Engineer: The surface this antibody Fv covers on toxin Y4kP, from Paracoccaceae, takes in the N-terminal loop, nearby strands and a helical face.

The target sequence is: MTGTLPVVFSDRSRDRLRAIQGHIAFHNIRAAERVMACILAAAEMLGDHPELGMLWQNGPTRALSVPGLPYRIHYRVVRNQRIEVITVAHNRQLPPKAL

The starting design is: VH: DVQLQESGPSLVKPSQTLSLTCSVTGDSISSNAWSWIRKFPGNRLEYMGYVSSSGGTSYNPSLKSRISITRDTSKNQYYLDLNSVTTEDTATYYCANYKLTYWGQGTLVTVSA VL: DIVLTQSPATLSVTPGNSVSLSCRASQSLFFNLHWYQQKSHESPRLLIKAARLLASGIPSRFSGSGSGTDFTLSINSVETEDFGMYFCQQNFIGPTTFGGGTKLEIK

Predicted complex (target, then binder):
Amino acid sequence: MTGTLPVVFSDRSRDRLRAIQGHIAFHNIRAAERVMACILAAAEMLGDHPELGMLWQNGPTRALSVPGLPYRIHYRVVRNQRIEVITVAHNRQLPPKAL
Amino acid sequence: DVQLQESGPSLVKPSQTLSLTCSVTGDSISSNAWSWIRKFPGNRLEYMGYVSSSGGTSYNPSLKSRISITRDTSKNQYYLDLNSVTTEDTATYYCANYKLTYWGQGTLVTVSA
Amino acid sequence: DIVLTQSPATLSVTPGNSVSLSCRASQSLFFNLHWYQQKSHESPRLLIKAARLLASGIPSRFSGSGSGTDFTLSINSVETEDFGMYFCQQNFIGPTTFGGGTKLEIK
Repeated sequence: MTGTLPVVFSDRSRDRLRAIQGHIAFHNIRAAERVMACILAAAEMLGDHPELGMLWQNGPTRALSVPGLPYRIHYRVVRNQRIEVITVAHNRQLPPKAL
Repeated sequence: DVQLQESGPSLVKPSQTLSLTCSVTGDSISSNAWSWIRKFPGNRLEYMGYVSSSGGTSYNPSLKSRISITRDTSKNQYYLDLNSVTTEDTATYYCANYKLTYWGQGTLVTVSA
Repeated sequence: DIVLTQSPATLSVTPGNSVSLSCRASQSLFFNLHWYQQKSHESPRLLIKAARLLASGIPSRFSGSGSGTDFTLSINSVETEDFGMYFCQQNFIGPTTFGGGTKLEIK
């Protein structure tokens, strides 16, 4: 019995999305739009599939790889009530802290 | 085919509690998050809050001291209680799913002495 | 709270003409802006999801564009069934908020 959970973006995750968008858009605005759309679509799926991402470093947070892109969505299931997107990380950068 | 229907009183006196029921068919309320929205005279919409598929709630900060959203999974219903109403709470009240793709027909509640 | 400012408040149009409705957000929403139609005595109906994606069952004369803080709903060749209220909505930052609406009416 699976339930749909609301997906909420933290301030940290929104700041990270702005940085990613700005970095890509400096060189290619259309690519930035496509990347943002892919990341946001992947995050939306977590509402329907809260355990789609693998446990990150033995939990409690999870990470979902964005298909076709070098990004991971780090998130948690808060009190079985909502998905909280904590940050979006690049696969080739240092692992995020304070998850 | 998901359908939602609001029910409850159309007239409430100031200082009382406004209580509404949303009956859901075509989906289990345990499988989704469910919302209350209201539309004031003059066509302003206000999102009031939701109850998640697991029973947790989130409320509009402007209402948090007065609002309660609950559910009864055995009846496939969820509820709105709004305490201490004033004439400014006169509105058409809608129930809807969290994604706001399925809406009830709405029920007008008038708060008047 | 995110403020969504819709303009114009009222738009009068002769059927067959095309129109554009504006929604401005107080902060960037990326693409997370949705459009709803509400006719008299009806419930709101989703038209456009995520700024640009046509909702199921919505005629192709409706389209959405924009990102960030500026968003546009366009109706090519308005039909008599299109008159009513139009609202933009966001649920990306803070509590869900709606725009003040644009009334589309017959000229």

Analyst: Numbering runs sequentially along each chain, without an antibody scheme. All structures and effects here come from computation, not from experiment.

Engineer: What would you expect heavy-chain S53Y to do to binding strength?

Analyst: Probably weaken it greatly. In CDR-H2, the serine lies against target G3 and hydrogen-bonds to the backbone of T4. With tyrosine, the complex cannot be modelled reliably. A large ring may not fit so close to the target's main chain.

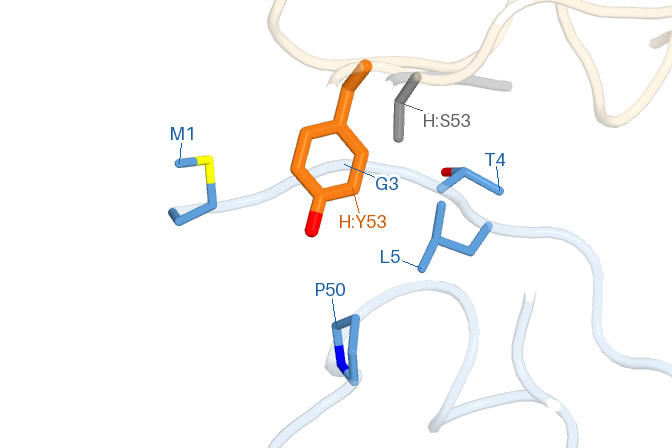
Heavy-chain S53Y near target G3, T4 and L5, with the old side chain gray, the new one orange and target residues blue. In every panel, a dashed line is a polar contact in that particular model; the text counts only contacts that most of the models share.

Engineer: What is the expected affinity change for heavy-chain S53D/light-chain F92M?

Analyst: A large predicted decrease. Aspartate puts a charge beside target G3 and T4, while methionine replaces the CDR-L3 ring resting on target F9 and R14. No dependable binding arrangement emerges, and either change could be responsible.

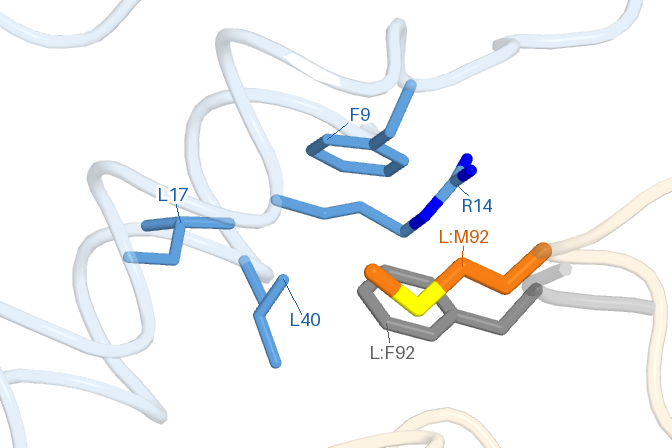
Light-chain F92M with target F9, R14, L17 and L40.

Engineer: Does heavy-chain S53P push affinity up or down?

Analyst: Up, in the prediction. Proline gives up the serine's contacts with target G3 and T4 and settles against L5 and N80. Neighbouring heavy-chain S54 gains a backbone-to-backbone hydrogen bond with target N80. The compact ring may hold CDR-H2 in a suitable shape. This mutant becomes the current lead.

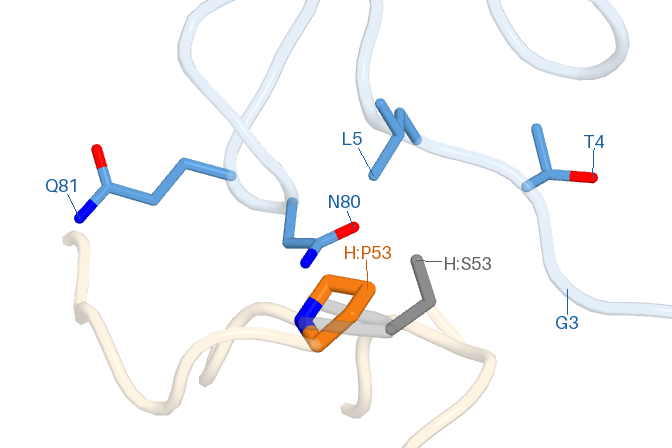
Heavy-chain S53P with target G3, T4, L5 and N80.

Engineer: Does heavy-chain K99R impair binding?

Analyst: No, predicted binding stays about level. The CDR-H3 lysine only grazes target T4, E44 and D48 here, whereas arginine touches T4 and forms salt bridges with both acids. Those contacts do not explain the flat result. The current lead keeps lysine.

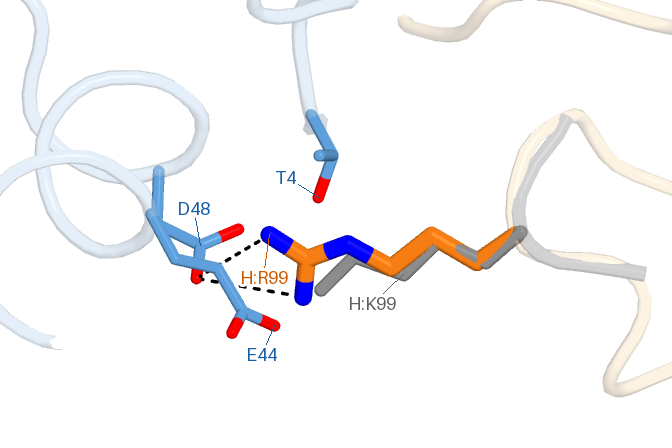
Heavy-chain K99R with target T4, E44 and D48.

Engineer: Is the effect of light-chain N32Y positive, negative or null?

Analyst: Negative for predicted affinity. The CDR-L1 asparagine just brushes target L40. Tyrosine reaches target F9 and L40 and hydrogen-bonds to the L40 backbone, but fitting it in may cost more than those contacts return. The asparagine stays.

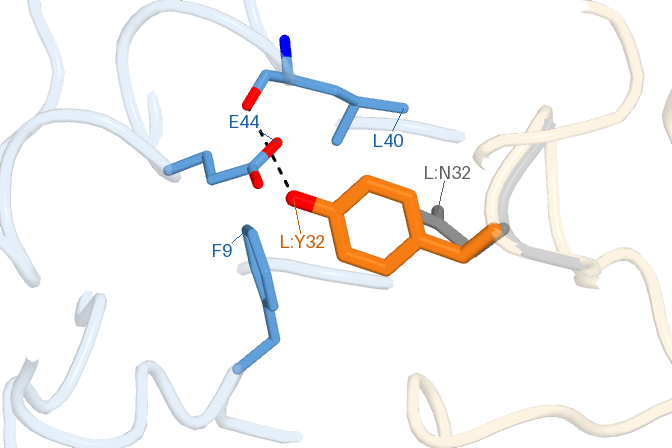
Light-chain N32Y with target F9, L40 and E44.

Engineer: Tell me whether light-chain F30V/R52K affects binding.

Analyst: It seems to: modelled binding weakens. In CDR-L1, F30 spans target L17, R18, Q21 and M36, while valine reaches only M36. In CDR-L2, lysine preserves the arginine's salt bridge with target E33. Light-chain F31 shifts from target A37 to M36, and light-chain F92 adds contacts with target R14 and L17. Losing the broad ring is the likelier cause, though neither change is tested alone. The current lead stands.

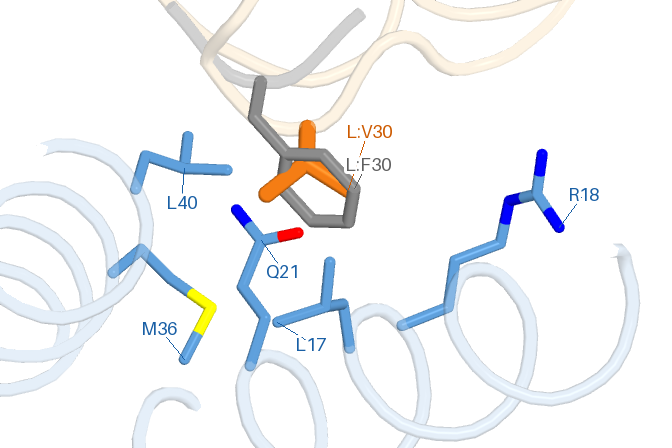
Light-chain F30V with target L17, R18, Q21 and M36.

Engineer: What would you expect from light-chain K49P/I93D?

Analyst: Probably weaker binding. Proline removes the framework lysine's salt bridge with target E44 and makes no lasting contact itself. In CDR-L3, aspartate stays against target R14, as isoleucine does, and adds a salt bridge. One ion pair evidently need not make up for another, though the two effects cannot be separated. Neither change is kept.

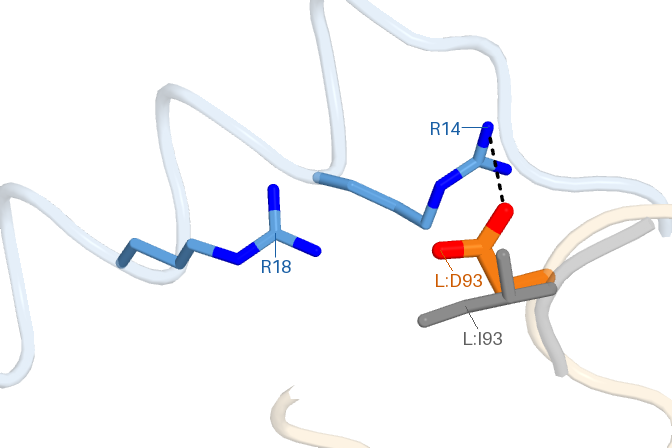
Light-chain I93D with target R14 and R18.

Engineer: What affinity change is expected for light-chain F31P?

Analyst: A predicted increase. This CDR-L1 phenylalanine lies on target E33 and A37, whereas proline meets L40. A small nonpolar ring suits a leucine neighbour and may also steady the loop. The change joins heavy-chain S53P in the current lead.

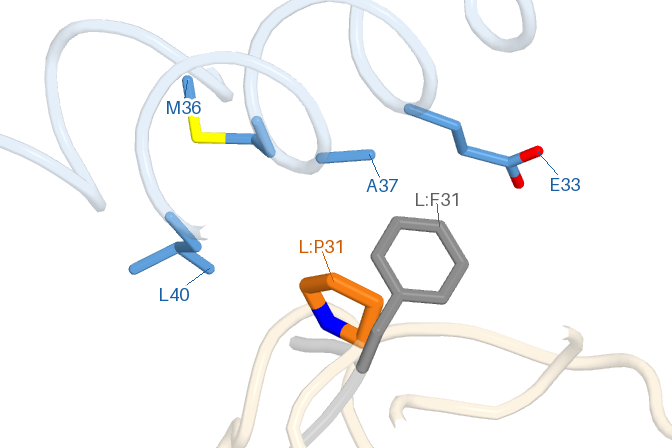
Light-chain F31P with target E33, M36, A37 and L40.

Engineer: On this background, does heavy-chain K99R move affinity up or down?

Analyst: Neither direction, the prediction suggests. Lysine now touches target T4 and pairs with D48. Arginine does both and also engages E44 through a salt bridge and a hydrogen bond to its backbone. Either positive side chain seems adequate beside these acids, and lysine remains.

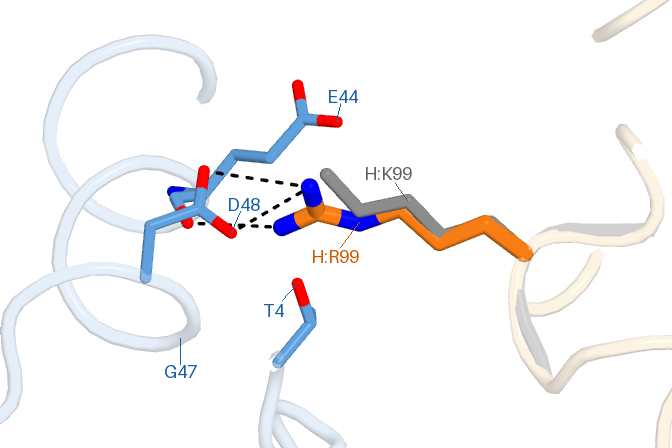
Heavy-chain K99R with target T4, E44, G47 and D48.

Engineer: Does heavy-chain S54L/light-chain F92Y impair binding?

Analyst: Yes, severely in the model. In CDR-H2, leucine touches target N80 and Q81 but loses the serine's backbone hydrogen bond to N80. Tyrosine leaves the phenylalanine's contacts with target F9, R14 and L17, keeps L40, reaches M36 and hydrogen-bonds to Q21. Light-chain F30 also moves off target L17, R18 and Q21 and onto E33.

New hydrogen bonds, from heavy-chain G56 to target Q81 and light-chain S28 to target Q21, do not compensate. The tyrosine's hydroxyl may disrupt the aromatic packing, but leucine could share the blame. Both changes are dropped.

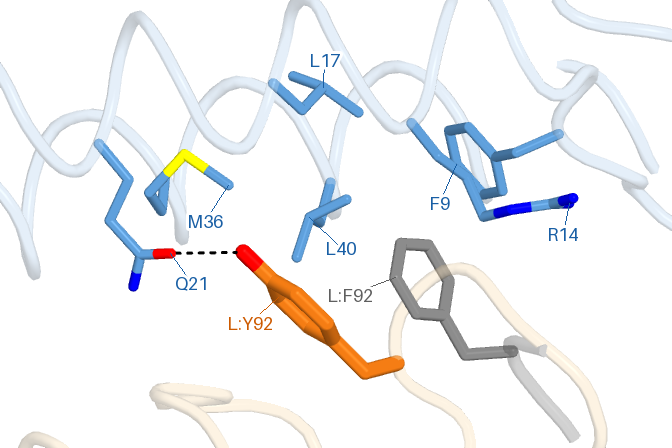
Light-chain F92Y with target F9, R14, L17, Q21, M36 and L40.

Engineer: Is heavy-chain S52R positive, negative or null for affinity?

Analyst: Strongly negative, as computed. This CDR-H2 serine sits against target Q81, and with arginine the model finds no trustworthy placement for the binder. A long, charged side chain may be too much for the space. The current lead is unchanged.

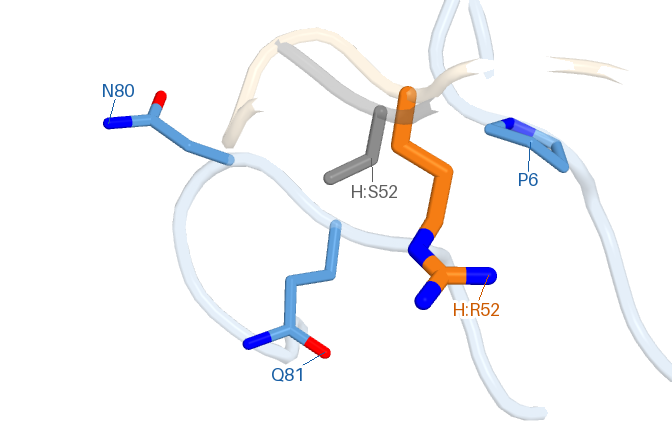
Heavy-chain S52R with target P6, N80 and Q81.

Engineer: Tell me whether light-chain I93L makes a difference.

Analyst: It seems to: predicted binding weakens sharply. Both isomers rest against target R14. Light-chain F30 loses target L40, while heavy-chain S31 gains a backbone hydrogen bond with target T4. These small shifts do not explain so large a fall. Isoleucine stays, and its branching near the backbone may matter to CDR-L3.

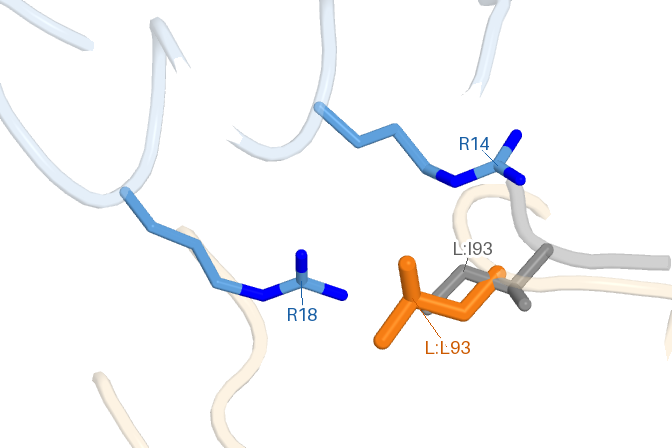
Light-chain I93L with target R14 and R18.

Engineer: What should light-chain N32V do to binding strength?

Analyst: Probably weaken it. Valine makes firmer contact with target L40 than asparagine does, yet fares worse, as tyrosine does. Perhaps the polar amide supports the loop in a way neither replacement can. The current lead retains it.

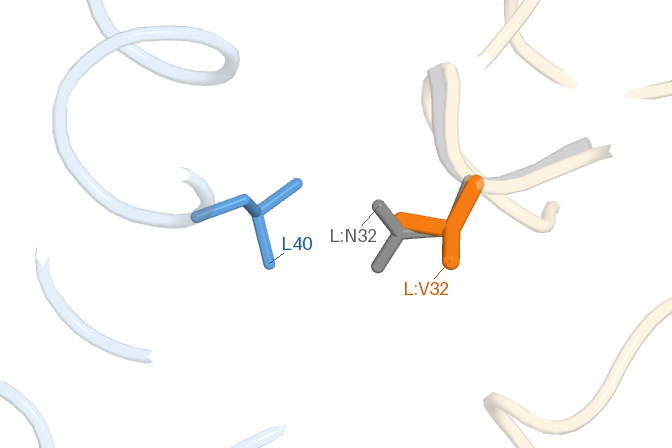
Light-chain N32V with target L40.

Engineer: What is the expected affinity change for heavy-chain S31D?

Analyst: None to speak of in the prediction. At this CDR-H1 position, serine and aspartate both only skim target G3 and T4. Neither target residue offers a charged partner, which may be why the acid adds nothing. Serine is kept.

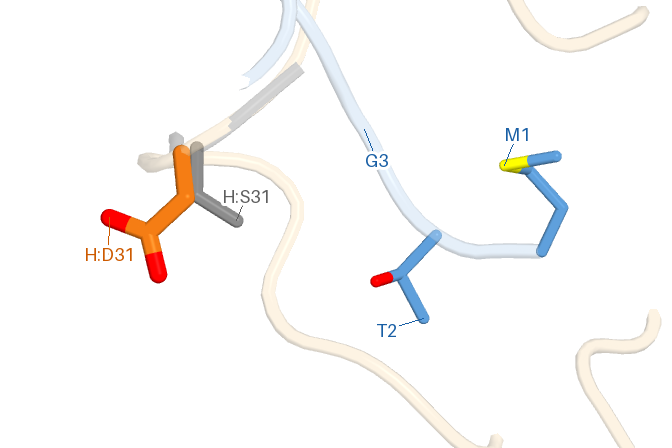
Heavy-chain S31D with target M1, T2 and G3.

Engineer: Does heavy-chain S52T/S54G push affinity up or down?

Analyst: Up, by the prediction. Threonine keeps the serine's contact with target Q81 and adds a hydrogen bond to it. Glycine gives up packing against target N80 but retains the backbone hydrogen bond, and the backbone at heavy-chain G54 and G56 now bonds to Q81 too. Glycine's freedom may let CDR-H2 turn around that glutamine, though neither change can take the credit alone. Both enter the current lead.

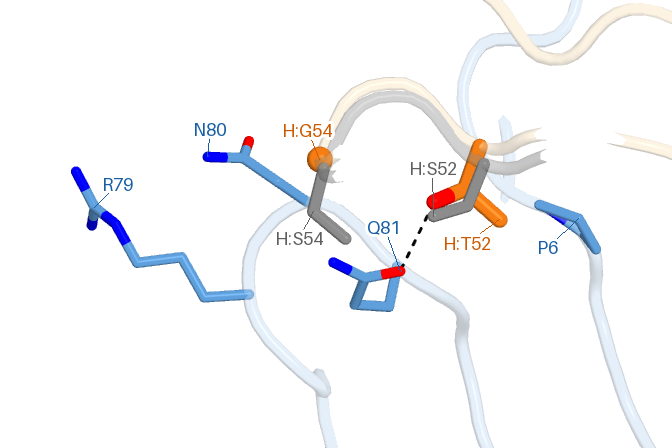
Heavy-chain S52T/S54G with target P6, R79, N80 and Q81.

Engineer: Which design comes out best overall?

Analyst: The one combining heavy-chain S52T/S53P/S54G with light-chain F31P. It is predicted to bind far better than the starting design, and its interface is modelled with confidence.

Its sequence is: VH: DVQLQESGPSLVKPSQTLSLTCSVTGDSISSNAWSWIRKFPGNRLEYMGYVTPGGGTSYNPSLKSRISITRDTSKNQYYLDLNSVTTEDTATYYCANYKLTYWGQGTLVTVSA VL: DIVLTQSPATLSVTPGNSVSLSCRASQSLFPNLHWYQQKSHESPRLLIKAARLLASGIPSRFSGSGSGTDFTLSINSVETEDFGMYFCQQNFIGPTTFGGGTKLEIK

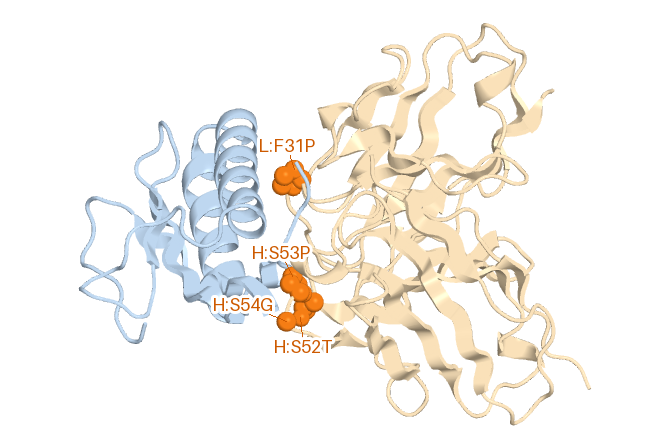
The whole final complex, with the target pale blue, the binder pale orange and side chains that differ from the start as orange spheres.

Engineer: So what does this target want from a binder?

Analyst: Around target L5, N80 and Q81, the predictions favor a compact CDR-H2: heavy-chain T52 for hydrogen bonding, P53 for nonpolar contact and G54 for backbone bonds. Heavy-chain A33, Y50 and Y98 cover target P6, though none is varied here.

On the helical face, they favor light-chain F30 across target L17, R18, Q21, M36 and L40, with light-chain P31 against A37 and L40. Light-chain F92 covers target F9, R14 and L40, and light-chain I93 adjoins R14. Positive charges meet the target's acids, light-chain K49 at E44 and heavy-chain K99 at D48, where arginine does about as well. The support for light-chain F30, K49 and F92 comes from contacts and paired changes only.

The predictions argue against arginine at heavy-chain 52, tyrosine at heavy-chain 53, leucine at light-chain 93, and tyrosine or valine at light-chain 32. They favor small residues that fit closely, and extra contacts alone do not reliably raise predicted affinity.